# Substitutions in a helical minibinder against a BON domain-containing protein

## The starting design

The starting design was a 93-residue minibinder that laid its first two helices against a BON domain-containing protein from Betaproteobacteria. No binder here was made or assayed, and all structures and binding effects are computed predictions.

Target sequence: MAHQHGPGCQNRVSLKGSVTSVGIKVDDSIVTTRVKTALLSDADVKSLDIAVVTRNGEVQLSGFVDSQVQIDRANRLVEGVDGVSKVINELSIKK

Starting binder sequence: SEKLKIKELKSLLKIFIKKNMEHFLKKPDPSYYKKVFEALKDTFKEEAEKLGAKELLEIIDEIIDELDYYEKNPGESPEELVKKIYKKEEKLN

On binder helix 1, Lys5 and Glu8 formed salt bridges with target Asp27 and Arg34, respectively, while Phe16 covered target Thr37, Leu40 and Ser41. On helix 2, binder Ala39, Leu40, Thr43 and Phe44 lay along the target surface from Thr33 to Leu40. Each binder mutant was compared with the reference, the best design up to that point.

## Glu8→Lys and His23→Asn

Binder Glu8 touched target Ile30 and paired with Arg34, while His23 grazed target Ser41 and Ala43. Predicted affinity following these substitutions turned out far lower. Lys8 held no stable contact, and Asn23 only brushed target Ser41. Reversing the charge opposite an arginine was the likelier cause, though it was not isolated.

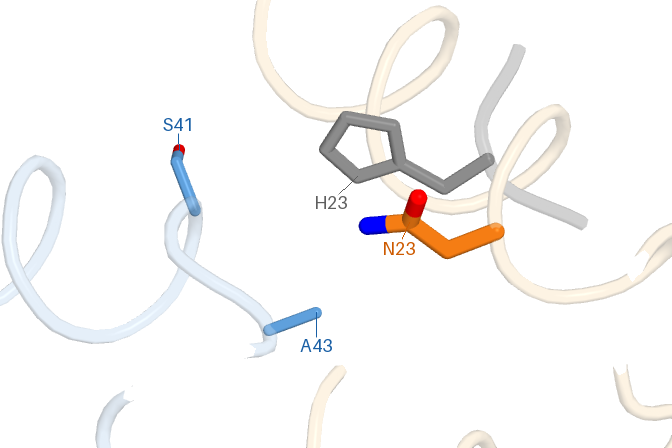
His23→Asn near target Ser41 and Ala43, with the old side chain in gray, the new in orange and target residues in blue. Throughout, dashed lines are the polar contacts of just the one model drawn; the text counts only contacts that most of the models share.

## Glu8→Asp and Leu40→Asn

Binder Glu8 bridged to target Arg34, and binder Leu40 rested against target Thr37 and Leu40. Predicted affinity worsened sharply, and the mutant could not be placed reliably. Aspartate preserved the charge, so a polar amide facing the target's leucine seemed the greater liability.

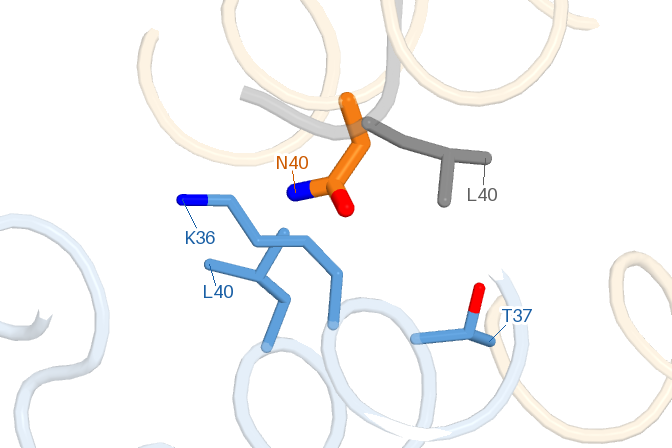
Leu40→Asn with target Lys36, Thr37 and Leu40.

## Leu12→Glu and His23→Tyr

Binder Leu12 lay against target Arg34, and His23 skimmed target Ser41 and Ala43. The modelled binding was a large regression from the reference. Glu12 gained a salt bridge with target Arg34 and Tyr23 grazed Ser41, while binder Leu40 lost target Thr37. These modest shifts did not explain so large a decline.

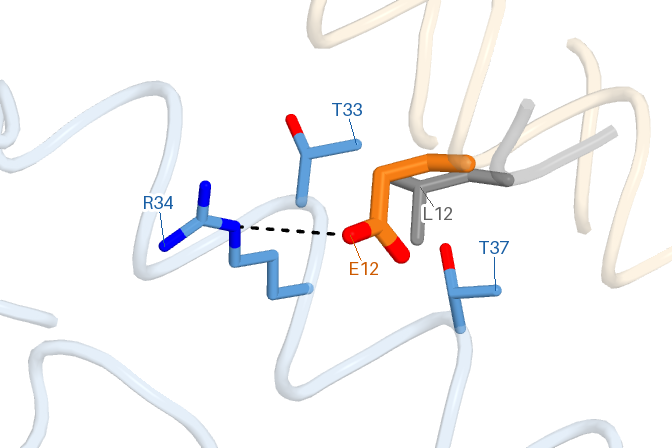
Leu12→Glu with target Thr33, Arg34 and Thr37.

## Glu8→Asp and Leu12→Asp

Binder Glu8 and Leu12 both touched target Arg34, and Glu8 also reached Ile30. For this mutant, expected binding was on par with the reference, which was retained. Both aspartates formed salt bridges with target Arg34, and binder Lys5 now met target Ile30. A shorter acid at position 8 was evidently tolerable, at least with another nearby.

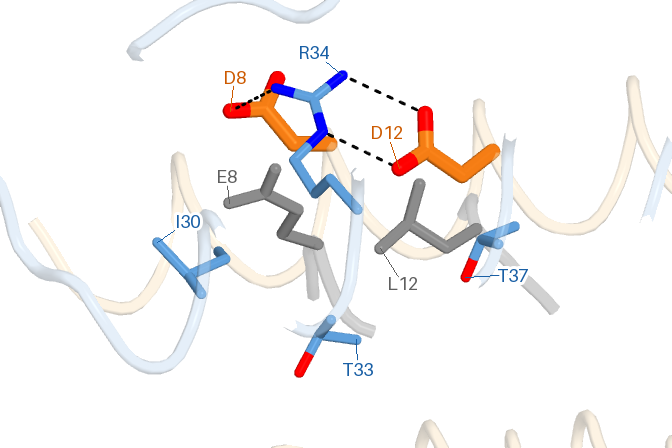
Leu12→Asp and Glu8→Asp with target Ile30, Thr33, Arg34 and Thr37.

## Lys5→Arg and Val36→Ala

Binder Lys5 paired with target Asp27, and Val36 lightly touched target Leu40 and Leu48. The substitutions pushed predicted binding upward, and both entered the reference. Arg5 lay against target Ile30, without the salt bridge and close to the like-charged Arg34, while Ala36 remained marginal. Binder Glu47 lost a hydrogen bond to target Ser29 but also moved away from acidic Asp27. Better packing or reduced repulsion may have helped, but neither substitution was tested alone.

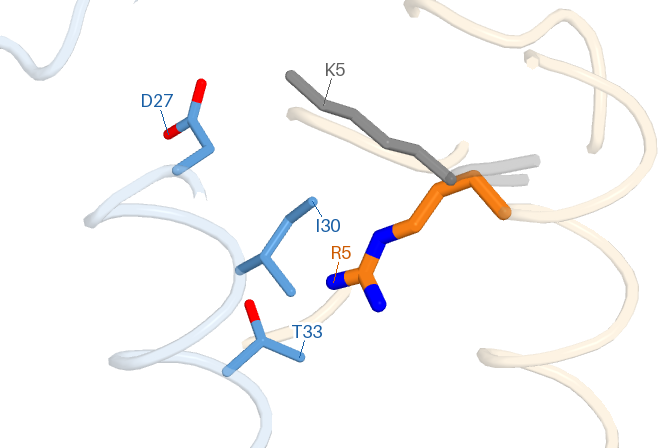
Lys5→Arg with target Asp27, Ile30 and Thr33.

## Asn20→Ser and His23→Pro

In the new reference, binder Asn20 hydrogen-bonded to the backbone of target Leu40, and His23 touched target Ala43. Predicted affinity turned out essentially unchanged, and the reference stood. Neither new residue kept a stable contact, but binder Glu8, Leu12 and Glu47 gained contacts with target Ile30, Arg34 and Ser29, respectively, possibly offsetting the loss.

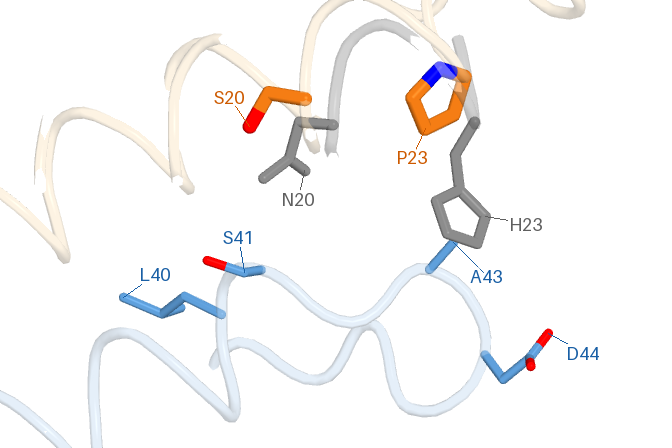
His23→Pro and Asn20→Ser with target Leu40, Ser41, Ala43 and Asp44.

## Lys19→Glu and Tyr33→Ser

Binder Lys19 rested on target Ser41, and Tyr33 just reached target Ala43. Predicted affinity for the target worsened. Glu19 still touched target Ser41, Ser33 made no lasting contact, and binder Asn20 lost its backbone hydrogen bond. An added acid near the target's Asp42 loop could have been unfavorable, as could removing an aromatic ring that may have supported the binder's fold.

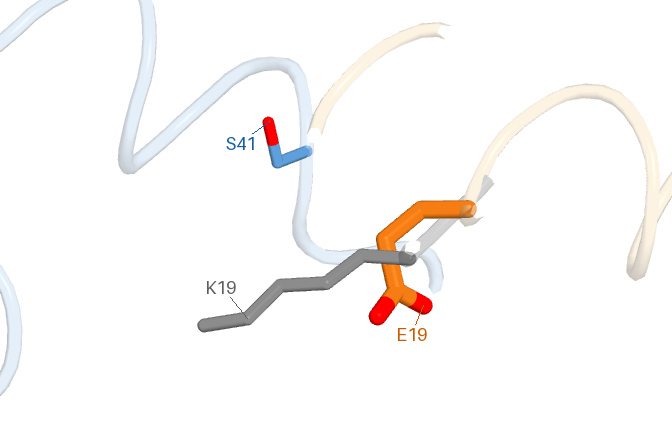
Lys19→Glu with target Ser41.

## His23→Tyr and Leu40→Ile

Binder His23 touched target Ala43, and binder Leu40 met target Thr37 and Leu40. The mutant was a predicted improvement and became the reference. Tyr23 spread across target Asp42, Ala43 and Asp44, hydrogen-bonding to both aspartates, while Ile40 kept the leucine's partners. A longer ring with a hydroxyl plausibly suited this polar loop. However, Tyr23 had fared badly alongside Glu12, so the gain could not be assigned to it alone.

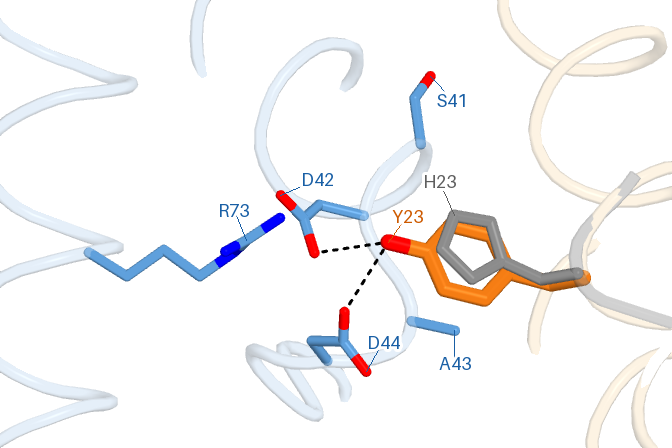
His23→Tyr with target Ser41, Asp42, Ala43, Asp44 and Arg73.

## Arg5→Lys and Tyr23→Leu

In this reference, binder Arg5 paired with target Asp27 and touched Ile30, while Tyr23 engaged the target loop from Asp42 to Asp44. For this mutant, expected binding was weaker. Lys5 had no persistent partner, and Leu23, whose side chain cannot hydrogen-bond, retained only target Ala43. Weakening both ends of helix 1 together probably accounted for the decline.

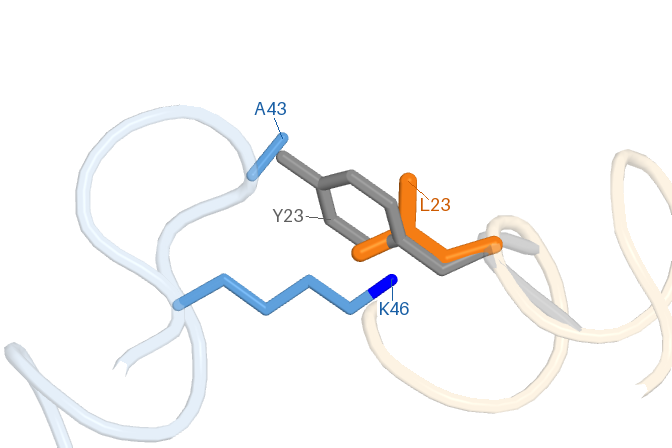
Tyr23→Leu with target Ala43 and Lys46, the old binder laid onto the new pose.

## Ile15→His and Ala36→Lys

Binder Ile15 and Ala36 made only glancing contact with target Ser41 and Leu48, respectively. These substitutions moved predicted binding upward and were carried forward. His15 stayed peripheral, but Lys36 lay against target Leu40 and Leu48 and hydrogen-bonded to the Leu40 backbone. Binder Tyr23 traded its aspartate hydrogen bonds for one to the target Ser41 backbone. Lysine seemed the likelier contributor, since its hydrocarbon stem can cover leucines while its amine reaches a carbonyl.

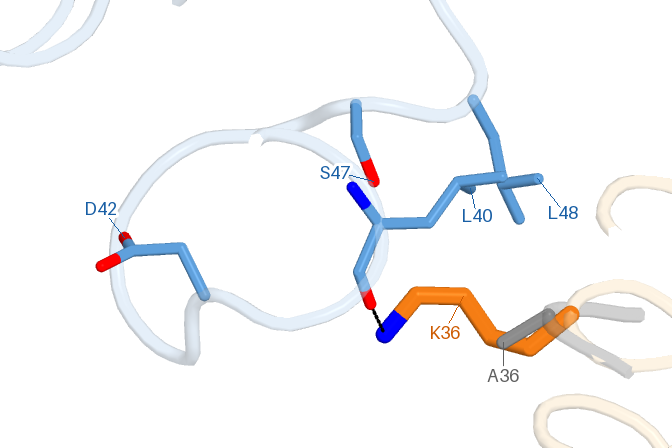
Ala36→Lys with target Leu40, Asp42, Ser47 and Leu48.

## Ala39→Val and Thr43→Ile

Binder Ala39 sat against target Leu40, and Thr43 against target Thr33 and Lys36. Predicted affinity turned out much lower. Both replacements kept those partners, and Val39 added target Leu48, but binder Arg5 lost target Ile30 and Leu12 lost target Thr37. Extra bulk on helix 2 may have levered helix 1 away from its contacts.

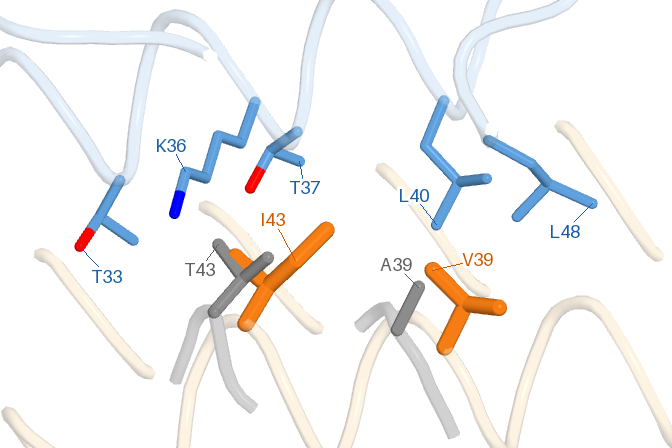
Thr43→Ile and Ala39→Val with target Thr33, Lys36, Thr37, Leu40 and Leu48.

## Glu8→Lys and Lys35→Tyr

Binder Glu8 contacted target Ile30 and Arg34, whereas Lys35 only brushed target Leu48. Predicted affinity worsened greatly, and no dependable binding arrangement emerged. This second failure of Lys8, with a different accompanying substitution, strengthened the inference that positive charge there was repelled by target Arg34.

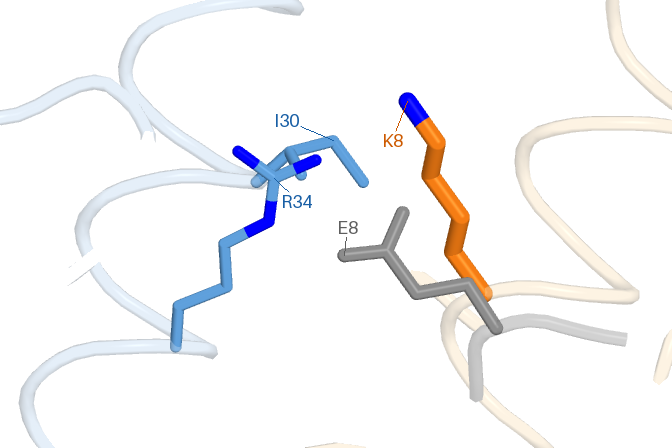
Glu8→Lys with target Ile30 and Arg34.

## Glu8→Val and Ile40→Val

Binder Glu8 touched target Ile30 and bridged to Arg34, and Ile40 spanned target Thr37 and Leu40. The modelled binding was a steep regression from the reference. Val8 kept only target Ile30, and Val40 only target Leu40. Losing the salt bridge and shortening a central hydrophobic side chain could each have contributed.

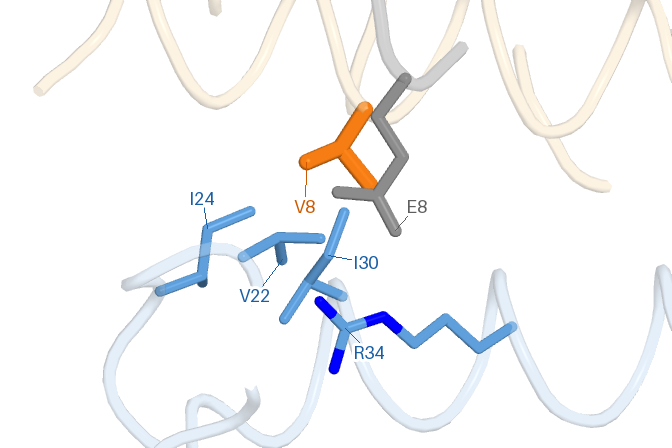
Glu8→Val with target Val22, Ile24, Ile30 and Arg34.

## Leu12→Asp and Tyr23→Pro

Binder Leu12 touched target Arg34 and Thr37, and Tyr23 lay along target Ser41 to Ala43, hydrogen-bonding to the backbone. Expected binding for this mutant was about level with the reference, which was kept. Asp12 retained target Thr37, and Pro23 scarcely reached target Ala43. Both replacements had been tolerated earlier, suggesting that the tyrosine's extensive contacts were not essential.

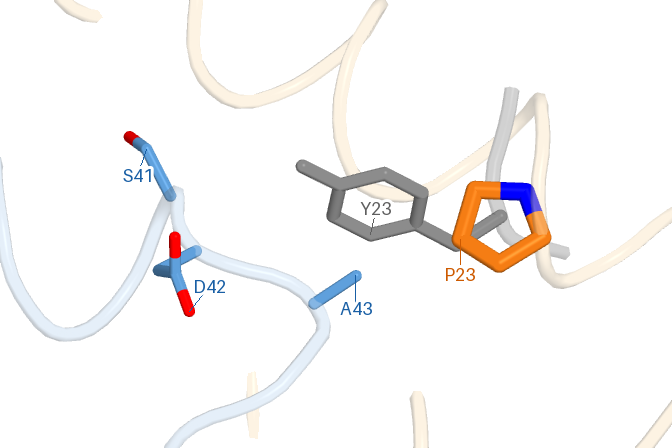
Tyr23→Pro with target Ser41, Asp42 and Ala43.

## Phe16→Tyr and Ile40→Arg

Binder Phe16 and Ile40 both pressed against target Leu40, and Ile40 also met Thr37. The substitutions drove predicted binding far downward, leaving the mutant's position uncertain. Burying a charge and a hydroxyl at the hydrophobic center would probably be costly, although their effects were not separated.

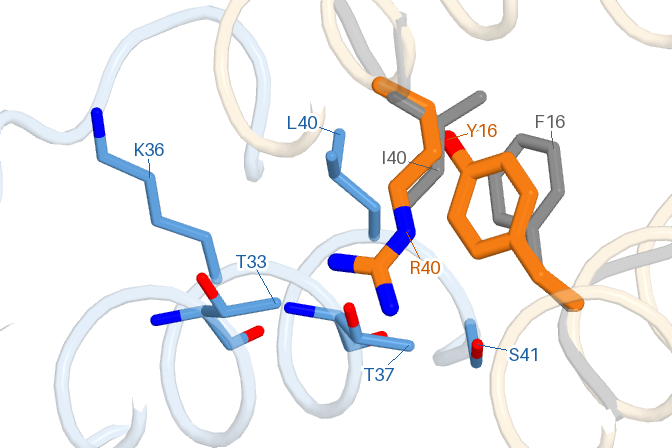
Ile40→Arg and Phe16→Tyr with target Thr33, Lys36, Thr37, Leu40 and Ser41, the mutant laid onto the earlier design's pose.

## Tyr23→Arg and Lys36→Asn

Binder Tyr23 lined the target from Ser41 to Ala43, and Lys36 covered target Leu40 and Leu48 while bonding to the Leu40 backbone. Predicted affinity turned out far lower. Arg23 kept part of the loop contact. Asn36 preserved the hydrogen bond but lost the packing against both leucines, and binder Asn20 lost its own bond to target Leu40. A short polar group may have suited this nonpolar patch less well than valine, alanine or lysine's stem, though Arg23 could also have contributed.

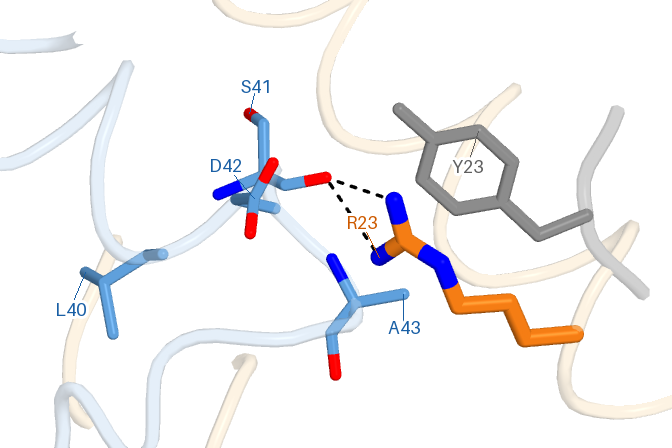
Tyr23→Arg with target Leu40, Ser41, Asp42 and Ala43.

## Glu8→Phe and Lys50→Tyr

Binder Glu8 engaged target Ile30 and Arg34, while Lys50 skimmed target Asp27 and Ser29. Predicted affinity for the target worsened markedly. Phe8 lay against target Arg34 without a salt bridge, Tyr50 found no stable partner, and binder Glu47 lost target Ser29. As with valine, nonpolar contact at position 8 apparently could not replace the charge pair.

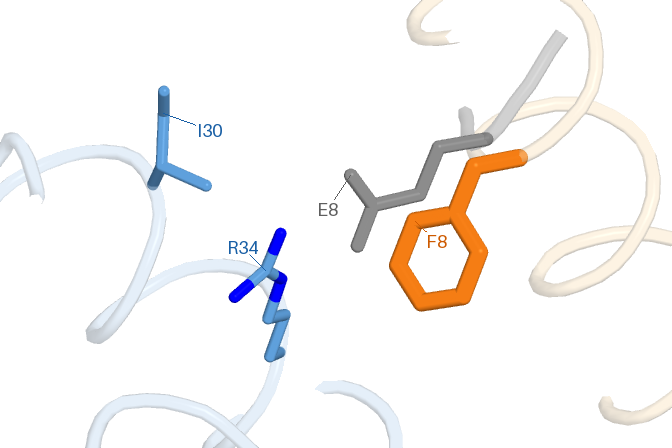
Glu8→Phe with target Ile30 and Arg34.

## The final design

The best design overall was the reference established by Ile15→His and Ala36→Lys. It differed from the start by Lys5→Arg, Ile15→His, His23→Tyr, Val36→Lys and Leu40→Ile. Its interface was modelled with confidence, and its predicted binding was far stronger than that of the starting design.

Final binder sequence: SEKLRIKELKSLLKHFIKKNMEYFLKKPDPSYYKKKFEAIKDTFKEEAEKLGAKELLEIIDEIIDELDYYEKNPGESPEELVKKIYKKEEKLN

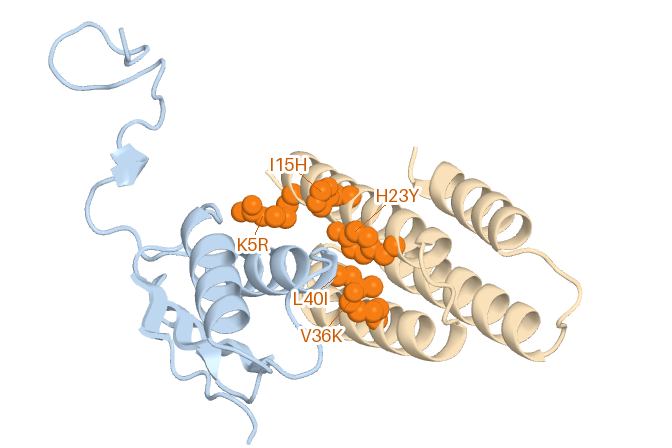
The whole final complex, with the target in pale blue, the binder in pale orange and side chains that differ from the start as orange spheres.

## What the target wants from a binder

The predictions favored an acid at binder position 8, facing target Arg34, and a hydrophobic center over target Thr37 and Leu40, supplied by binder Phe16 and Ile40. They also favored keeping binder Ala39 and Thr43 small. Lysine at position 36 appeared to suit target Leu40 and Leu48, offering both nonpolar cover and a backbone hydrogen bond.

At the edges, the best design used binder Arg5 beside target Ile30 and binder Tyr23 along the target's Ser41 to Ala43 stretch. Proline was nevertheless tolerated at position 23, as was aspartate at position 12.

The predictions disfavored basic or nonpolar residues at binder position 8, polar, charged or smaller residues at 40, asparagine at 36, and added bulk at 39 and 43 together. Because every mutant carried two substitutions, these preferences remain inferences, best supported at positions 8 and 40, where several replacements agreed.